Reshaping a nanobody interface with TusB/DsrH

The surface this nanobody covers on the Acinetobacter sulfur relay protein TusB/DsrH spans an acidic helical stretch, neighboring strands, and loops that include the amino terminus. None of the structures or effects described here comes from an experiment; all are computed predictions.

Target sequence: MNKKTLIIIQAPYSNLAKVWSELYQFALVDDPIVIMGEALLTVPDEIFNNYRNIYCLDSDVNLLNQTNHTQINILQYSDFADLILEFNHCITLK

Starting nanobody sequence: EVQLVESGGGLVQPGGSLRLSCAASGFTFNLYSMGWFRQAPGQEREFVALIDSRSGDTDYSDSARGRFTISRDNAKNTVYLQMNSLKPEDTGVYFCAAIFSTATRDEDEYDYWGQGTQVTVSS

Co-folded model of the target and the binder:
């Protein structure tokens, strides 16, 4: 049984510090984390150090820099939609 | 319901070949890395081969390298293990396993497991 939580980061720039703090309290190393929009511009190093399965959507690829490009996996939007349907535990942090 | 169903096991003479198949259903197959593990009676289950979902990279145990080939067909939701030059020490139950995203040799990390298929290499 897959016990992982699908975690979606949709927070605006002004709320990211709170969102990262909440994430650190419950997320497991192998939980898939999908980071969306402007959150991709300022991903803390702690995210890359603590979590193994970090994604962005293909529509957001142009927001990635050199560091993020090597540490963030690109997720096709259709696969993202399928994952939402597959996972019993989905959490969105806004 | 998630299912991994192995097939293709059987009795074969040393030096022979077998091709194992693992048909998957109930999860987003193309996002899962796949592994093969085996267990002989009275032994711990051991890593045999893996194929990573993102890179397509493969890795093998020392005993499998050069003789076994893992491959996958995402259109058929199936992973394969081609086993050549089989030896009596390859005898055991072979399990297919799936892990979300990145493949690993660590069996404890795998999310889904099949029931196994018996491979017996005997002269």
């Amino acid at each position: 049984m897959n016990k992982k939580t699908l975690i979606i980061i949709q927070a605006p720039y002004s709320n990211l510090a709170k969102v990262w703090s909440e994430l650190y309290q419950f997320a497991l190393v192998d939980d898939p984390i999908v980071i969306m929009g402007e959150a991709l511009l300022t991903v803390p190093d702690e995210i890359f150090n603590n979590y193994r399965n970090i994604y962005c959507l293909d529509s957001d690829v142009n927001l990635l820099n050199q560091t993020n490009h090597t540490q963030i996996n690109i997720l096709q939007y259709s696969d993202f939609a399928d994952l939402i349907l597959e996972f019993n535990h989905c959490i969105t942090l806004k | 319901e998630v299912q991994l169903v192995e097939s293709g096991g059987g009795l074969v003479q040393p030096g022979g070949s077998l091709r194992l198949s693992c048909a998957a259903s109930g999860f987003t197959f193309n996002l899962y890395s796949m592994g093969w593990f085996r267990q002989a009676p009275g032994q711990e289950r051991e890593f045999v081969a893996l194929i990573d979902s993102r890179s397509g990279d493969t890795d093998y145990s020392d005993s499998a390298r050069g003789r076994f080939t893992i491959s996958r067909d995402n259109a058929k939701n199936t992973v394969y293990l081609q086993m050549n030059s089989l030896k009596p020490e390859d005898t055991g139950v072979y399990f297919c396993a799936a892990i979300f995203s990145t493949a690993t040799r660590d069996e404890d990390e795998y999310d889904y497991w099949g029931q196994g298929t018996q491979v017996t290499v005997s002269s």

Residues are numbered sequentially along each chain, without an antibody numbering scheme. At the start, the binder's CDR1 loop lies against the target's helical residues Asp79, Leu83 and Glu86, CDR2 reaches target Asn73, and CDR3 stretches from target Asn53 and Tyr55 to the amino terminus. Every mutation is in the binder, and each variant is built on and compared with the best design so far, the incumbent.

It seems from the prediction that p.Leu31Phe, when placed in the starting design, is unfavorable to binding. Binder Leu31, in CDR1, rests against target Leu75, Asp79 and Leu83. With phenylalanine there, the binder cannot be placed reliably, so its new contacts are unknown. A rigid ring may fit this spot less well than a smaller, branched side chain. Leucine stays.

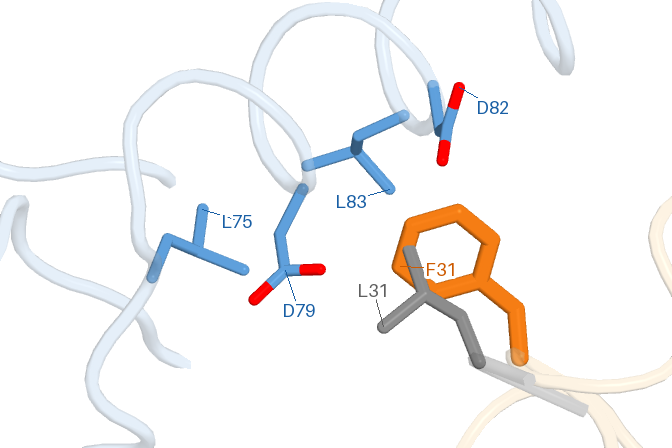
The p.Leu31Phe site, with the old side chain in gray, the new one in orange, and target Leu75, Asp79, Asp82 and Leu83 in blue. Here and below, any dashes link polar atoms that lie close in one sampled model; the text counts only contacts that most of the models share.

With p.Thr28Trp and p.Leu31Arg, the binder is predicted to hold the target less firmly. Binder Thr28, also in CDR1, hydrogen-bonds to target Glu86, while binder Leu31 supplies nonpolar contact. The variant has no dependable pose. Added bulk and a charge beside the target's leucines are both plausible costs, but they cannot be separated, and neither mutation is kept.

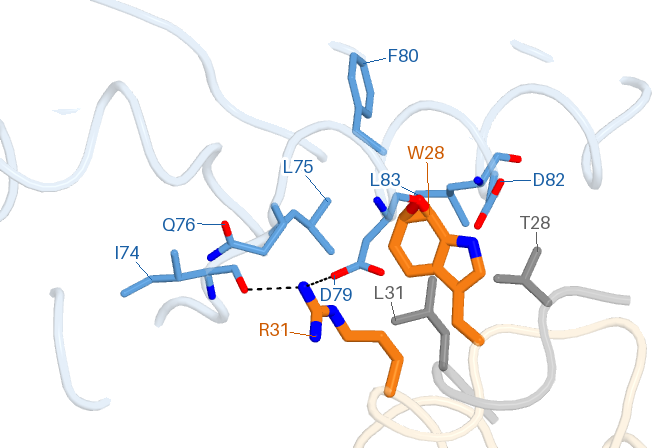
The p.Thr28Trp and p.Leu31Arg sites, with target residues including Leu75, Asp79, Asp82 and Leu83.

It would seem that p.Ser101Met leaves predicted affinity for the target lower. In CDR3, binder Ser101 forms a hydrogen bond with target Asn53. How the variant docks is uncertain, but methionine is longer and has no hydroxyl, so it probably suits this polar contact poorly. The incumbent keeps its serine.

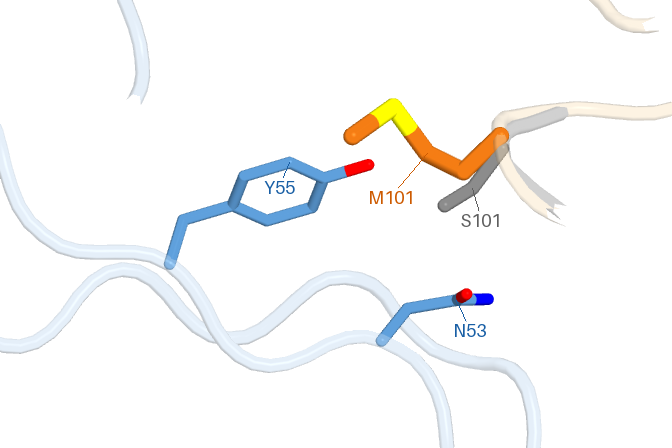
The p.Ser101Met variant laid onto the earlier design's pose, beside target Asn53 and Tyr55.

For binding to the target, the pairing of p.Thr28Tyr and p.Phe100Val is computed to be detrimental. Binder Phe100, in CDR3, nestles against target Pro32, Tyr55 and Leu83, a largely nonpolar patch. Valine may be too short to cover it, and tyrosine may disturb the bonding of binder position 28 to target Glu86. No trustworthy complex emerges to support either idea, and both mutations are dropped.

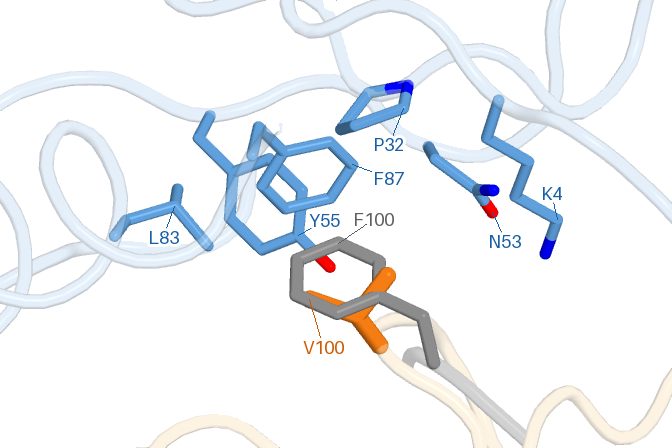
The p.Phe100Val site among target Lys4, Pro32, Asn53, Tyr55, Leu83 and Phe87.

When you put p.Phe100Arg into the binder, modelled affinity for the target falls. Here the ring that meets target Pro32, Tyr55 and Leu83 is the only thing changed. The new arrangement is unresolved, but arginine would bring a positive charge onto nonpolar surface near target Lys4, which suggests that length cannot replace hydrophobic character. Phenylalanine remains.

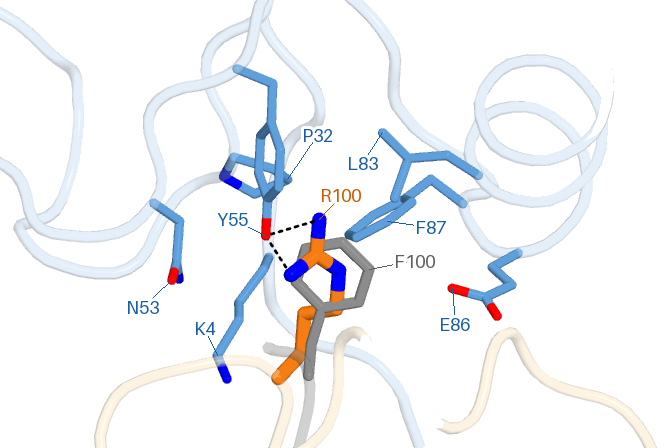
The p.Phe100Arg site, with target residues including Lys4, Pro32, Tyr55 and Leu83.

It seems that p.Tyr32Ile and p.Tyr112Trp, placed together in the incumbent, are unfavorable to predicted binding. Binder Tyr32, in CDR1, hydrogen-bonds to target Asn2 and Glu86, and binder Tyr112, in CDR3, lies against target Met1 and Asn2. Isoleucine's side chain cannot make such bonds, and tryptophan needs more room. Either could be responsible, since the variant's placement is unclear. The starting design is still the incumbent.

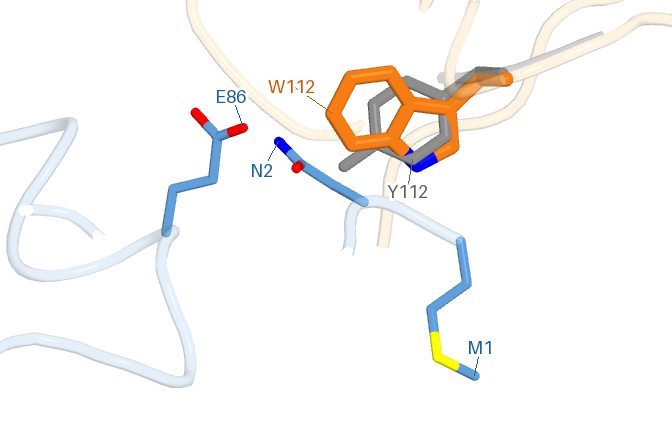
The p.Tyr112Trp site, with the variant laid onto the earlier design's pose beside target Met1, Asn2 and Glu86.

With p.Thr28Val and p.Thr102Tyr, the binder is expected to hold the target more firmly. Valine resembles threonine in shape but has a methyl in place of the hydroxyl. Binder Val28 gives up the side-chain hydrogen bond to target Glu86, keeps the backbone one, and settles against target Asp79, Asp82 and Leu83. In CDR3, binder Thr102 only grazes target Asn53, whereas the larger tyrosine leans on target Arg52. Better packing at either site could explain the gain. This variant becomes the incumbent, carrying both mutations forward.

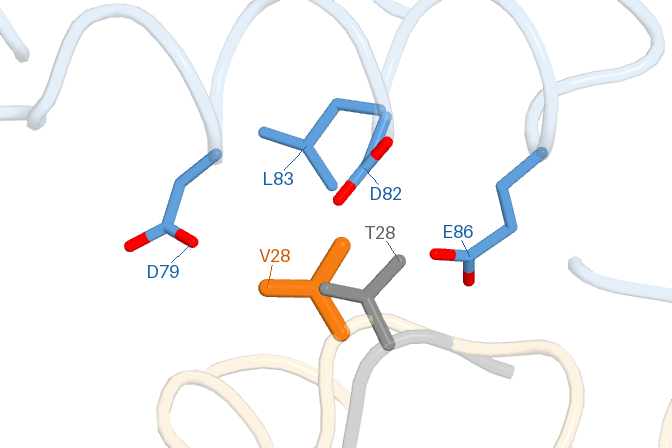
The p.Thr28Val site beside target Asp79, Asp82, Leu83 and Glu86.

It would seem that p.Tyr32Gln leaves computed affinity much lower. Binder Tyr32 presses against target Glu86 as well as hydrogen-bonding to it and to target Asn2, while the variant yields no reliable pose. Glutamine can also form hydrogen bonds, so polarity alone appears insufficient, perhaps because a flexible chain presents its donor less precisely than a ring. The mutation is discarded.

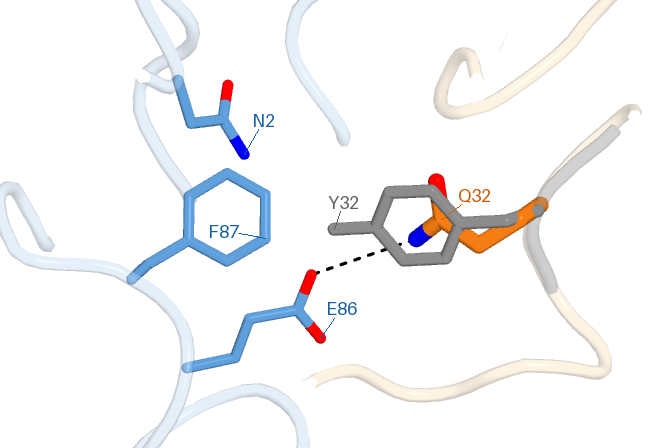
The p.Tyr32Gln site beside target Asn2, Glu86 and Phe87.

For binding to the target, p.Tyr32His is predicted to be beneficial. Binder His32 retains the hydrogen bond to target Glu86, although tyrosine's packing there and its bond to target Asn2 are gone. These contacts alone do not explain the improvement. One reading that fits tyrosine, isoleucine, glutamine and histidine is that the position prefers a ring bearing a hydrogen-bond donor, with the compact ring fitting best. His32 joins the incumbent.

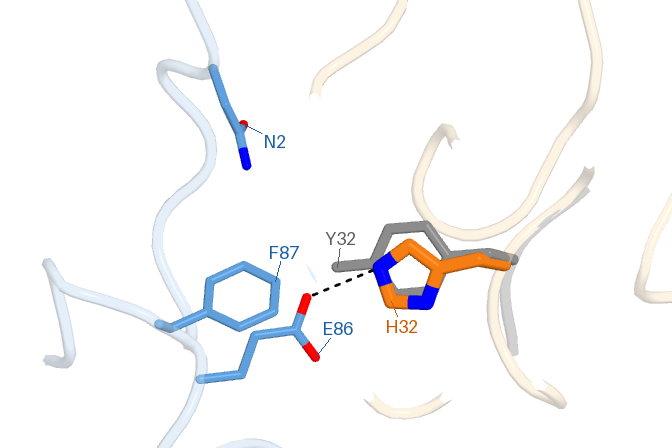
The p.Tyr32His site beside target Asn2, Glu86 and Phe87.

When you put p.Arg54Ile into the binder, predicted affinity falls sharply. In the incumbent, Arg54 of CDR2 hydrogen-bonds to target Asn73. Isoleucine merely brushes target Tyr55 and Asn73, and binder Phe100 also loses a contact it now makes with target Lys4. The long polar side chain probably spans a gap that isoleucine cannot, and may help seat CDR3. Arginine is retained.

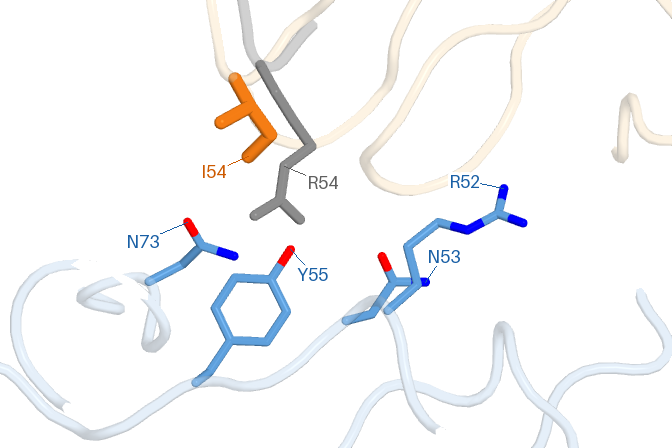
The p.Arg54Ile site facing target Arg52, Asn53, Tyr55 and Asn73.

It seems that p.Ser101Trp and p.Asp111Gln, when placed in the incumbent, are strongly unfavorable to modelled binding. Binder Ser101 bonds to target Asn53, while binder Asp111, further along CDR3, touches target Asn2 and forms a salt bridge with target Lys4. The variant cannot be docked with confidence. Tryptophan may crowd a site suited to serine, and neutral glutamine cannot supply the charge pairing. Neither goes forward.

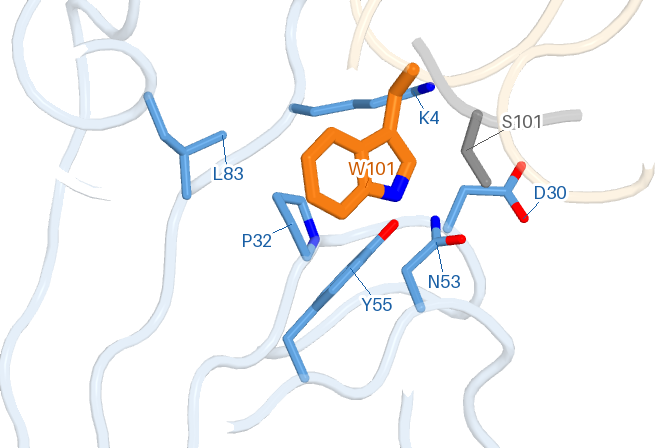
The p.Ser101Trp site, with target residues including Asp30, Pro32, Asn53 and Tyr55.

With p.Asn30Asp, the binder is predicted to hold the target about as firmly as before. Binder Asn30, in CDR1, hydrogen-bonds to target Asp79 in the starting design but only skims it in the incumbent. Aspartate makes no lasting contact. It may keep clear of the like charge, with little to lose by doing so. The incumbent is unchanged.

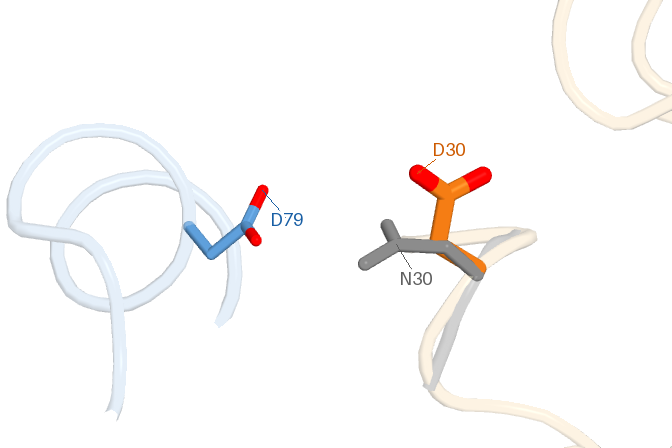
The p.Asn30Asp site near target Asp79.

It would seem that p.Ile99Gly together with p.Tyr102Ser leaves expected affinity far lower. Binder Tyr102 lies along target Arg52 and by now also hydrogen-bonds to its backbone, while binder Ile99 has only a glancing contact with target Lys4. Neither replacement engages the target steadily. Serine probably lacks the reach, and glycine may loosen CDR3, so the loss cannot be assigned to one of them. Both are set aside.

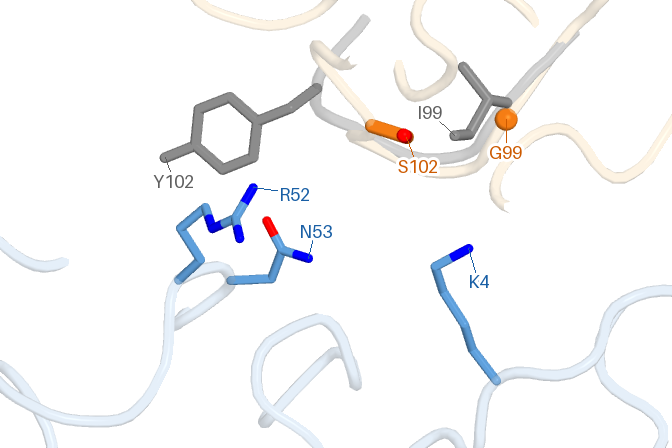
The p.Tyr102Ser and p.Ile99Gly sites with target Lys4, Arg52 and Asn53.

For binding to the target, the combination of p.Val28Lys and p.Arg54Thr is computed to be highly detrimental. It replaces both the valine that fits against the target's helix and the arginine that bonds to target Asn73, and leaves the pose in doubt. Lysine might look attractive near target Asp79 and Asp82, but it would also put a charge beside target Leu83. Shortening binder position 54 could account for the loss by itself, given the result with isoleucine. The incumbent stands.

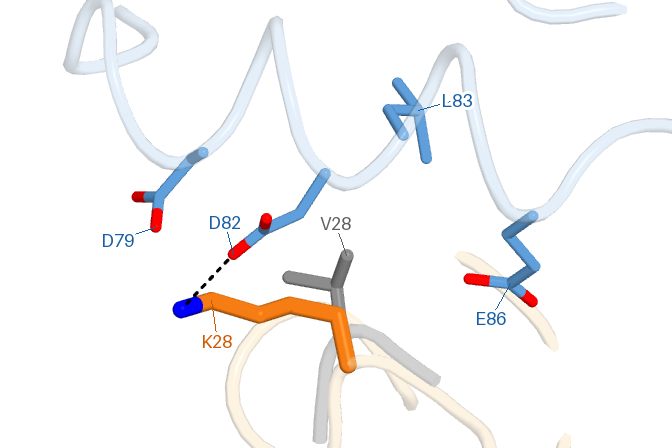
The p.Val28Lys site beside target Asp79, Asp82, Leu83 and Glu86.

When you put p.Asp111Asn into the binder, modelled affinity drops steeply. Asparagine is nearly the same size as aspartate but uncharged, and the salt bridge to target Lys4 disappears. New hydrogen bonds, from binder Asn111 to the backbone of target Asn2 and from binder Arg54 to the backbone of target Arg52, do not compensate. This points to the negative charge as the important feature, and aspartate stays.

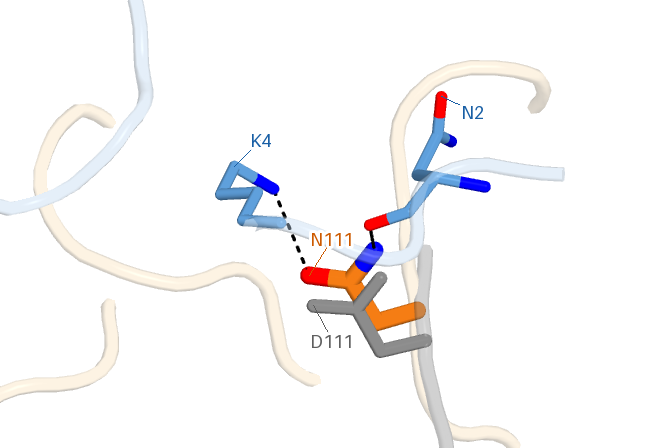
The p.Asp111Asn site beside target Asn2 and Lys4.

It seems that p.Phe27Tyr, when placed in the incumbent, is unfavorable to predicted binding. Binder Phe27, in CDR1, rests against target Glu86, and tyrosine does the same, so the contacts offer no explanation. The added hydroxyl may be poorly accommodated within the binder itself. Phenylalanine is kept.

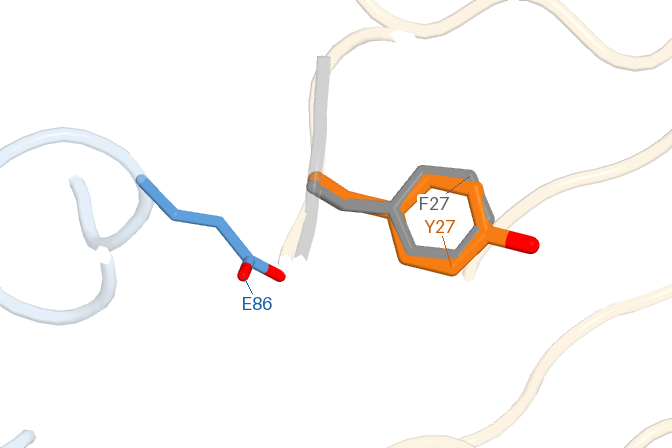
The p.Phe27Tyr site beside target Glu86.

With p.Asn30His, the binder is computed to hold the target more firmly. Where binder Asn30 scarcely reaches target Asp79, histidine both lies against it and hydrogen-bonds to it. The larger side chain plausibly brings a donor within range of the carboxylate, which aspartate at this position cannot offer. His30 is carried into the new incumbent.

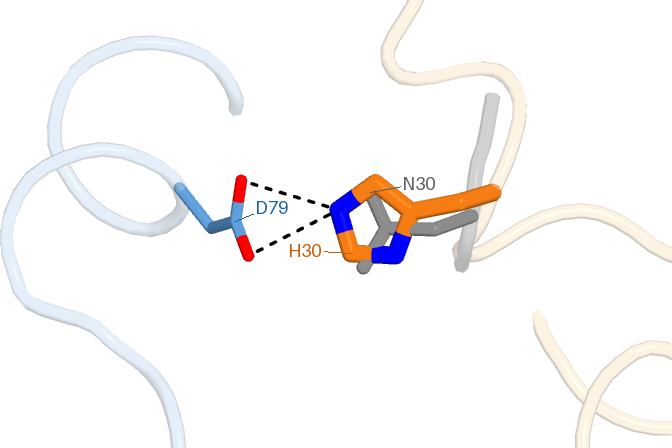
The p.Asn30His site near target Asp79.

It would seem that p.Phe27Pro with p.Arg54Lys leaves predicted affinity much lower. In this incumbent, binder Arg54 hydrogen-bonds to target Asn53, Tyr55 and Asn73. Lysine bonds to target Asn53 and the backbone of target Arg52, but loses Tyr55 and only rests against Asn73. Proline at binder position 27 meets target Asp82 instead of Glu86. Elsewhere, binder Val28 loses its backbone bond to target Glu86, and binder Phe100 parts from target Lys4 and Asn53. Proline may distort CDR1, and lysine lacks arginine's broad spread of donors, so either or both may be at fault. Neither is adopted.

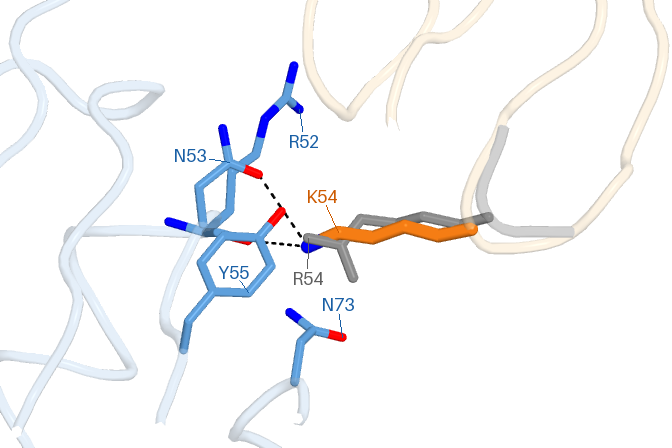
The p.Arg54Lys site facing target Arg52, Asn53, Tyr55 and Asn73.

The best design overall carries p.Thr28Val, p.Asn30His, p.Tyr32His and p.Thr102Tyr, and is predicted to bind far better than the starting nanobody, with a confidently modelled interface.

Final nanobody sequence: EVQLVESGGGLVQPGGSLRLSCAASGFVFHLHSMGWFRQAPGQEREFVALIDSRSGDTDYSDSARGRFTISRDNAKNTVYLQMNSLKPEDTGVYFCAAIFSYATRDEDEYDYWGQGTQVTVSS

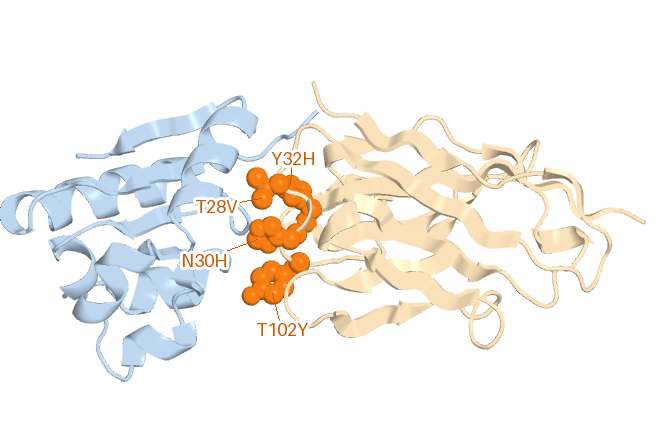
The whole final complex, with the target in pale blue, the binder in pale orange, and the side chains that differ from the start as orange spheres.

Against the target's acidic helix, the predictions favor compact hydrogen-bonding rings alongside nonpolar side chains. Binder His30 and His32 bond to target Asp79 and Glu86 respectively, binder Val28 and Leu31 cover target Leu83, and binder Phe27 adjoins target Glu86. Across the strands and loops, they favor a long, branching donor at binder Arg54, a hydrophobic ring at Phe100, a small polar residue at Ser101, and a negative charge at Asp111 to meet target Lys4. Binder Tyr102 extends the interface to target Arg52, though its benefit is seen only together with Val28.

The predictions argue against neutralizing binder position 111, shortening 54, putting a positive charge at 100, enlarging 31 or 101, adding a hydroxyl at 27, or trading the ring at 32 for a flexible amide. They favor preserving the nonpolar center and the salt bridge while improving the fit around them.